The nanobody covered a patch of β-sheet and neighbouring loops on bacterial uS9, a protein of the small ribosomal subunit. Exposed aromatic rings lay there among lysine and arginine side chains, offering both nonpolar packing and positive charge. All the complexes described here were computed, and every binding outcome is a prediction drawn from them, not a measurement.

Target sequence: MEMNKIYATGRRKTSVARVFLIPGGKGEITVNGKKLETYFPAHYIDVVKEPFVITETLGKYDVYATVKGGGLTGQAEALRHGISRCLDKIDKERCHKILKSKGFLTRDPRMVQRKHFGLKKARKAPQYSKR

Starting nanobody: DVQLVESGGGVVQPGGSLRLSCVASGYSFEMMEFGWYRQAPGKEREKVAHIDNFGDATYADSAKGRFTISRDESKNTVYLQMNSLRPEDTAAYYCRAWLIINNRYYWGQGTLVTVSS

Numbering runs sequentially along each chain, not by an antibody scheme. In the starting design, the first baseline, the binder's CDR1 loop lay against target Lys5 and Phe20, while CDR3 reached Phe20, Tyr64, Thr66 and the Asn32–Gly33 loop. In CDR2, Phe54 spanned two target strands, Asn53 formed hydrogen bonds with both, and Asp52 and Asp56 made salt bridges to target Lys68.

## Trial 1

S28V in CDR1, with L99D and I101V in CDR3, increased predicted affinity and gave a new baseline. Binder Ser28 had hydrogen-bonded to target Glu2 and Lys5, whereas valine rested on Phe20. Binder Val101 kept the isoleucine's contact with target Tyr64 and exchanged Met3 for Phe20. Position 99 made no lasting contact before or after.

The pose also shifted, bringing binder Tyr27 onto target Phe20 and moving binder Glu30 and Met31 from that ring to Tyr7. Nonpolar packing around Phe20 may have helped, although no mutation was isolated.

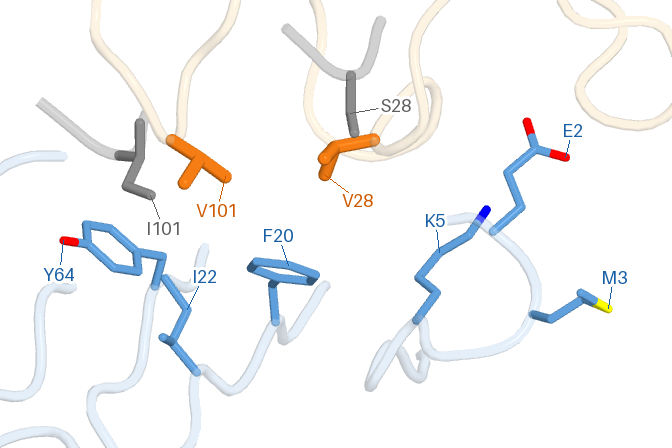
I101V and S28V near target Lys5, Phe20 and Tyr64, with old side chains gray, new ones orange and target residues blue. These views use one predicted model apiece and draw its polar contacts as dashes; the text counts only contacts that most of the models share.

## Trial 2

With Y27M and E30G in CDR1 and F54Q in CDR2, predicted affinity was far lower. Binder Tyr27 had touched target Glu2 and Phe20, and binder Glu30 had paired with Lys5. The binder's Phe54 ring had covered target Val16, Ala17 and Arg18 on one strand and Thr66, Val67 and Lys68 on another. No reliable pose emerged, plausibly because two rings and a salt bridge were removed together.

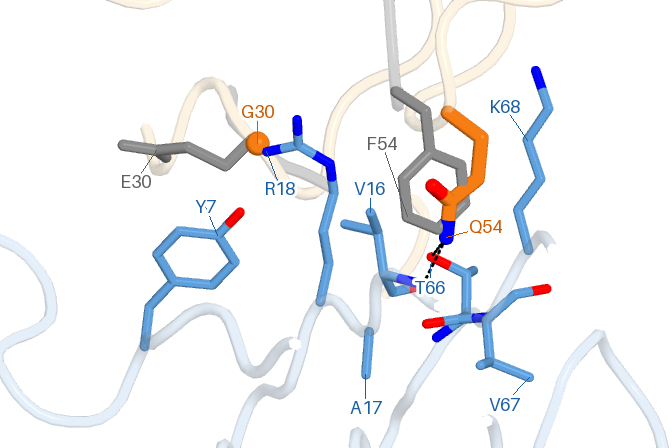
F54Q and E30G with target Tyr7, Val16, Arg18, Thr66 and Lys68.

## Trial 3

V28K, F54L and D56I sharply decreased predicted affinity. Lysine put a charge where binder Val28 had met target Phe20, leucine offered the strands no flat ring, and isoleucine could not replace the salt bridge from binder Asp56 to target Lys68. Any of these could have mattered, and the variant's placement was uncertain.

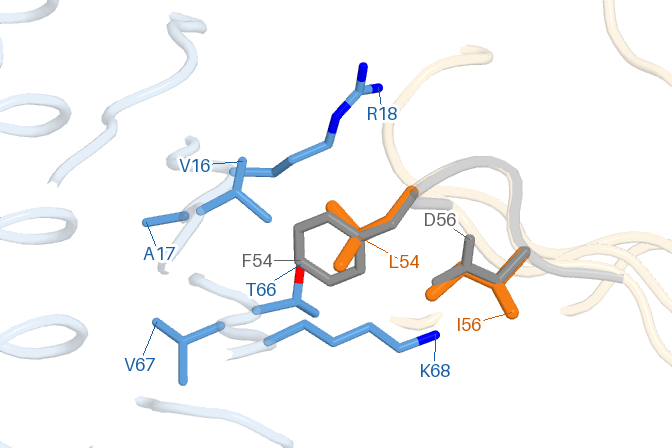
F54L and D56I laid onto the baseline pose, beside target Val16, Arg18, Thr66 and Lys68.

## Trial 4

After Y27G, D56N and V101I, the modelled interface deteriorated greatly, leaving no dependable pose. Glycine removed the binder ring that had lain on target Glu2 and Phe20, and asparagine neutralized a partner of target Lys68. These losses seemed likelier causes than Ile101, which the starting binder had accommodated.

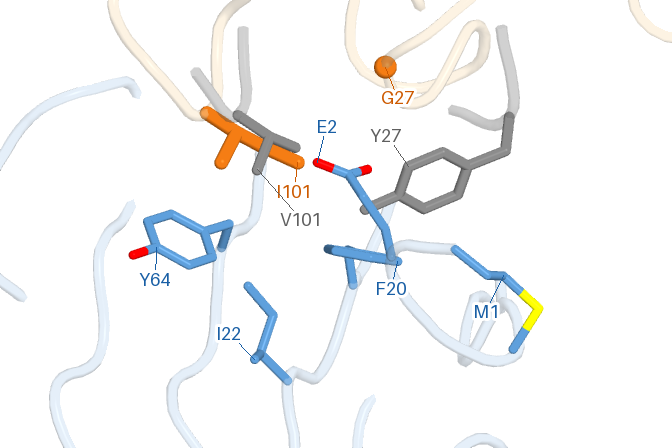
V101I and Y27G with target Glu2, Phe20, Ile22 and Tyr64.

## Trial 5

The mutations G26R, F54E and D56E gave much lower predicted affinity, and the new contacts could not be assigned. Binder Gly26 had made no regular contact. Although target Arg18 and Lys68 were positively charged, their long aliphatic stems probably suited a ring at binder position 54 better than a carboxylate, which is costly to bury. Glu56 preserved the binder's charge but lengthened its reach.

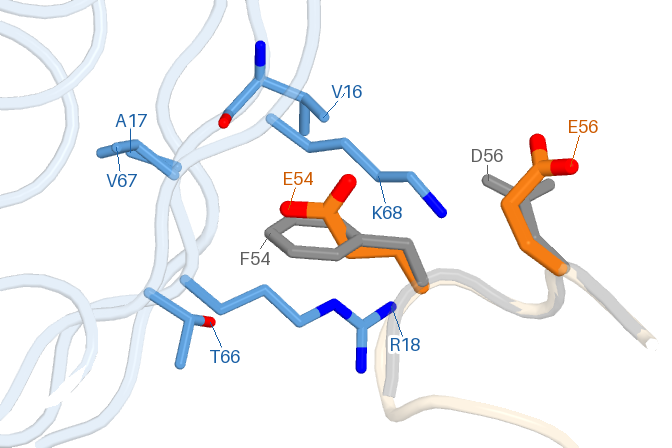
F54E and D56E superimposed on the baseline pose, with target Val16, Arg18 and Lys68.

## Trial 6

I100Y, V101I and N103K, all in CDR3, improved the modelled interface and were carried into the baseline. Binder Ile100 had touched target Thr66, and tyrosine extended that contact to Asn32 and Gly33. Binder Ile101 met target Phe20 and Tyr64 as valine had, while Lys103 only grazed target Thr30, where asparagine had lacked a stable contact. Binder Met31 also gained packing against target Tyr64.

Tyrosine's broad ring and polar tip may have suited the small polar loop, though its contribution could not be separated from the others.

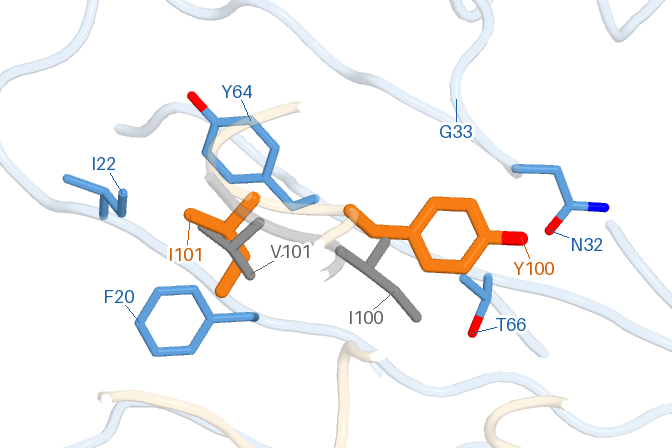
V101I and I100Y with target Phe20, Asn32, Gly33, Tyr64 and Thr66.

## Trial 7

Y27R, Y100R and I101T left predicted affinity far lower than in the new baseline. There, binder Tyr27 had rested on target Met3 and Phe20, Tyr100 on the Asn32 loop, and Ile101 on Phe20 and Tyr64. The variant had no trustworthy pose. Arginines may have been unwelcome near an already basic surface, and threonine offered the target's rings less nonpolar area.

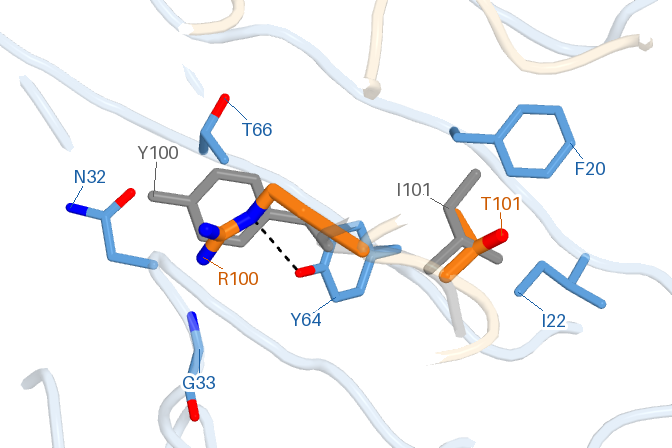
Y100R and I101T beside target Phe20, Asn32, Gly33 and Tyr64.

## Trial 8

When E30D, F54Y and Y100N were combined, predicted affinity decreased steeply, and the binding geometry was unresolved. Binder Glu30 had engaged target Lys5, Tyr7 and Arg18, and the shorter aspartate may have strained the salt bridge to Lys5. In the binder's packing positions, Tyr54 added a hydroxyl that would need room and a partner, while Asn100 gave up the ring.

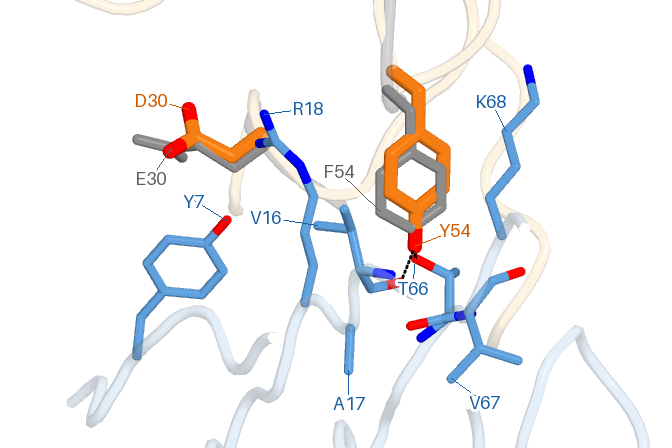
F54Y and E30D with target Tyr7, Val16, Arg18 and Lys68.

## Trial 9

Three CDR2 mutations, N53D, F54W and T58D, made the modelled interface deteriorate severely. Binder Asn53 had formed a backbone hydrogen bond with target Arg18 and another hydrogen bond with Thr66, while binder Thr58 had no steady partner. Aspartate lacks asparagine's side-chain donor, and tryptophan may have been too bulky, but without a credible pose both explanations remained conjecture.

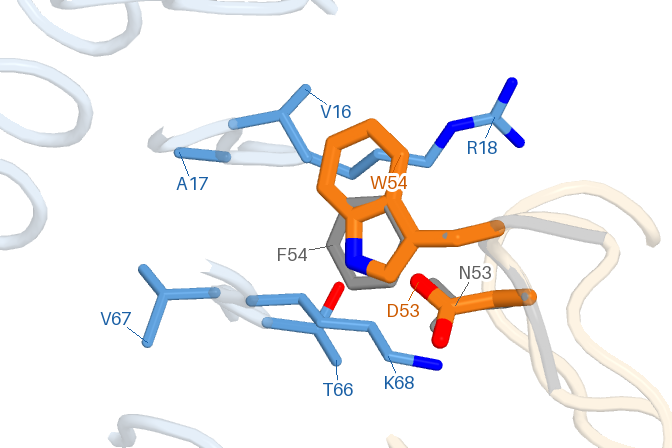
F54W and N53D placed on the baseline pose, near target Val16, Arg18, Thr66 and Lys68.

## Trial 10

For D52H, D56L and I101Y, predicted affinity was much lower. The binder lost both carboxylates that had paired with target Lys68, and gained a large ring where isoleucine had fitted against target Phe20 and Tyr64. Lost charge pairing, crowding or both could explain why no convincing complex was modelled.

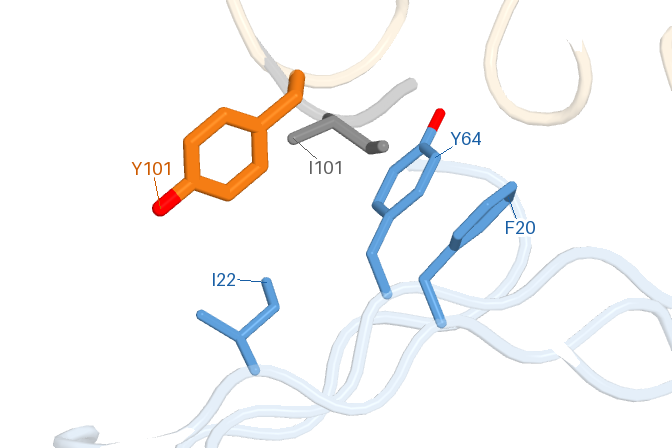
I101Y with target Phe20, Ile22 and Tyr64.

## Trial 11

N53Q, F54Y and Y100Q brought a large decrease in predicted affinity, with no well-defined pose. Binder Gln53 retained an amide, but its extra methylene may have spoiled the hydrogen bond to target Thr66. As in trial 8, Tyr54 accompanied removal of the binder's ring at position 100, so their effects stayed entangled.

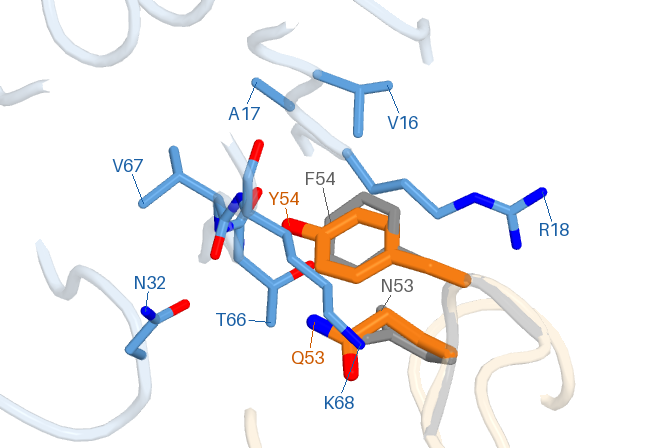
F54Y and N53Q overlaid on the baseline pose, with target Arg18, Asn32, Thr66 and Lys68.

## Trial 12

With D56N and I101F, the modelled interface deteriorated greatly, and the binder could not be placed reliably. Asparagine resembles aspartate in shape but could not sustain the salt bridge to target Lys68. Phenylalanine kept binder position 101 nonpolar, yet may have fitted target Phe20 and Tyr64 less well than a compact branched chain.

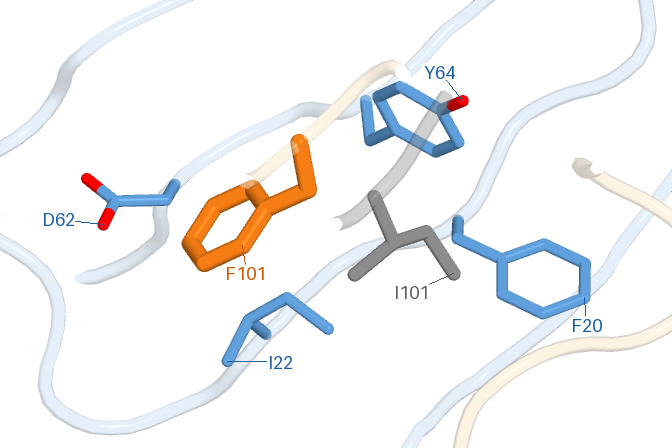
I101F beside target Phe20, Ile22, Asp62 and Tyr64.

## Trial 13

V28I, F54I and Y100Q resulted in far lower predicted affinity and an uncertain pose. Binder Ile28 was only a small enlargement beside target Phe20. The likelier losses were the binder's rings over the strands and the Asn32 loop, and hydrophobicity alone may not have sufficed at position 54.

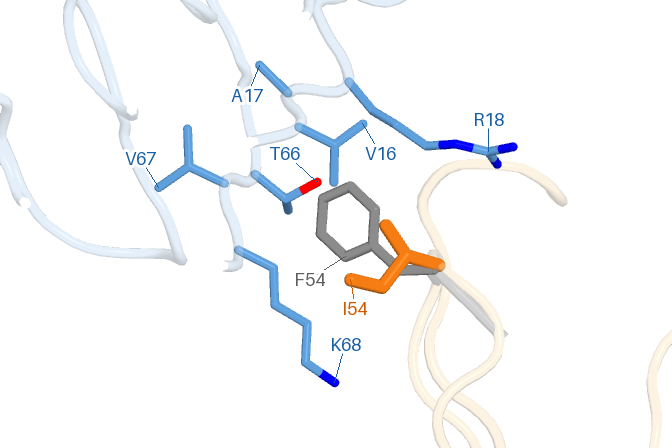
F54I laid onto the baseline pose, near target Val16, Arg18, Thr66 and Lys68.

## Trial 14

Following Y27F, D56E and Y100M, predicted affinity decreased greatly, though this time the new contacts could be read. Binder Phe27 lost the tyrosine's packing on target Met3 and Phe20 and merely brushed Lys5. Binder Met100 held target Thr66 but no longer reached Asn32 or Gly33, while Glu56 still paired with target Lys68.

Elsewhere, binder Phe54 lost target Ala17, binder Val28 gained Lys5, and binder Arg71 was no longer near the like charge of Arg18. The lost aromatic packing seemed to outweigh any benefit.

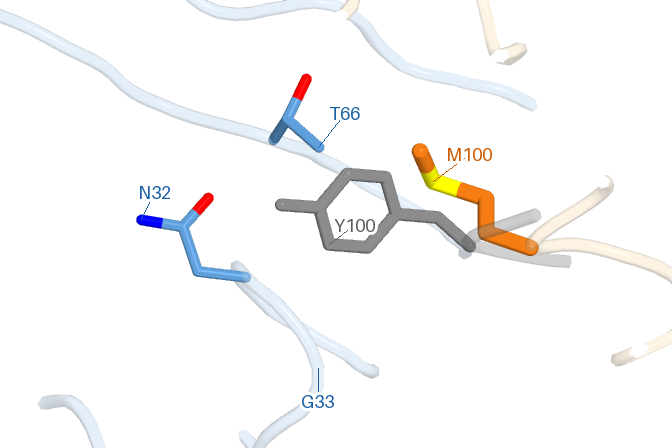
Y100M with target Asn32, Gly33 and Thr66.

## Trial 15

The variant carrying Y27I, Y100R and I101V had much lower predicted affinity and no dependable placement. Valine had served at binder position 101 in an earlier baseline, so suspicion fell on removing the tyrosines, one from target Met3 and Phe20 and the other from Asn32, Gly33 and Thr66.

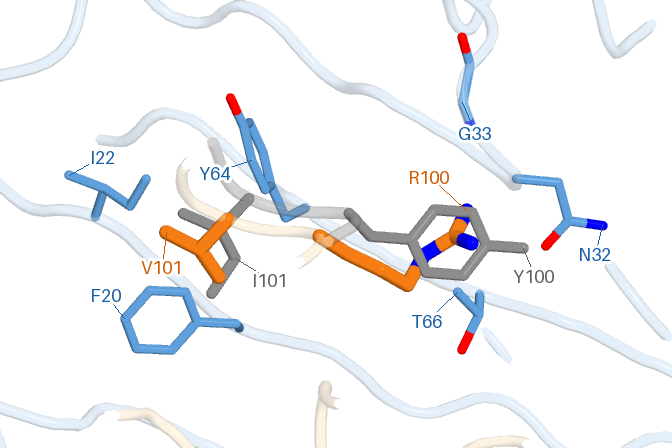
Y100R and I101V near target Phe20, Asn32, Gly33 and Tyr64.

## Trial 16

H50W in CDR2 and I101V in CDR3 gave higher predicted affinity, and both were kept. Neither histidine nor tryptophan at binder position 50 touched the target consistently, and Val101 lay against target Phe20 and Tyr64 just as isoleucine had. These contacts did not explain the gain, although tryptophan might have supported the binder's loops indirectly.

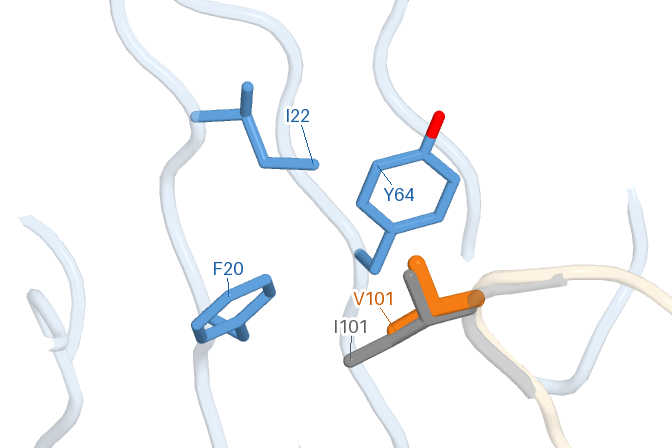
I101V with target Phe20, Ile22 and Tyr64.

## The resulting interface

The design from trial 16 was the best overall, with far higher predicted affinity than the start. It carried S28V, H50W, L99D, I100Y, I101V and N103K.

Final nanobody: DVQLVESGGGVVQPGGSLRLSCVASGYVFEMMEFGWYRQAPGKEREKVAWIDNFGDATYADSAKGRFTISRDESKNTVYLQMNSLRPEDTAAYYCRAWDYVNKRYYWGQGTLVTVSS

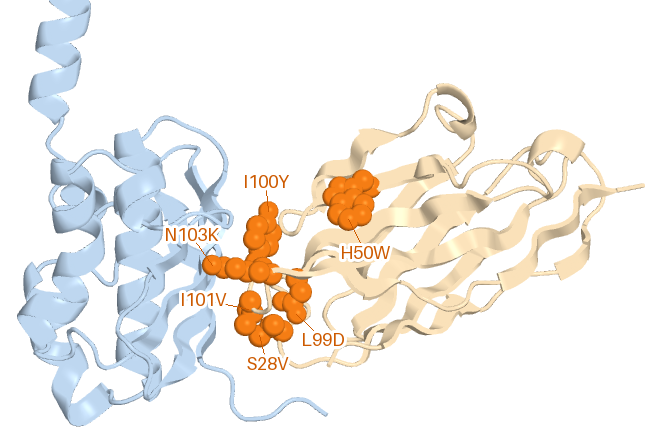
The whole final complex, with the target pale blue, the binder pale orange and side chains that differ from the start as orange spheres.

The predictions favored a binder that kept its CDR2 contacts: phenylalanine at 54 across the two strands, asparagine at 53 for hydrogen bonding, and aspartates at 52 and 56 facing target Lys68. Binder Glu30 and framework Glu73 completed the charge pairing, with target Lys5 and Arg18 respectively.

Around target Phe20 they favored packing by binder Tyr27, Val28, Met31 and a compact valine or isoleucine at 101. In the final model, Tyr27 also hydrogen-bonded to the backbone of target Asn4. Tyrosine at binder position 100 was the preferred cover for target Asn32, Gly33 and Thr66.

The predictions weighed against replacing binder Phe54, Asp56, Tyr27 or Tyr100, even where a close relative was tried, and against polar or aromatic side chains at 101. Because every trial combined mutations, these preferences rested on recurring patterns and not on isolated effects.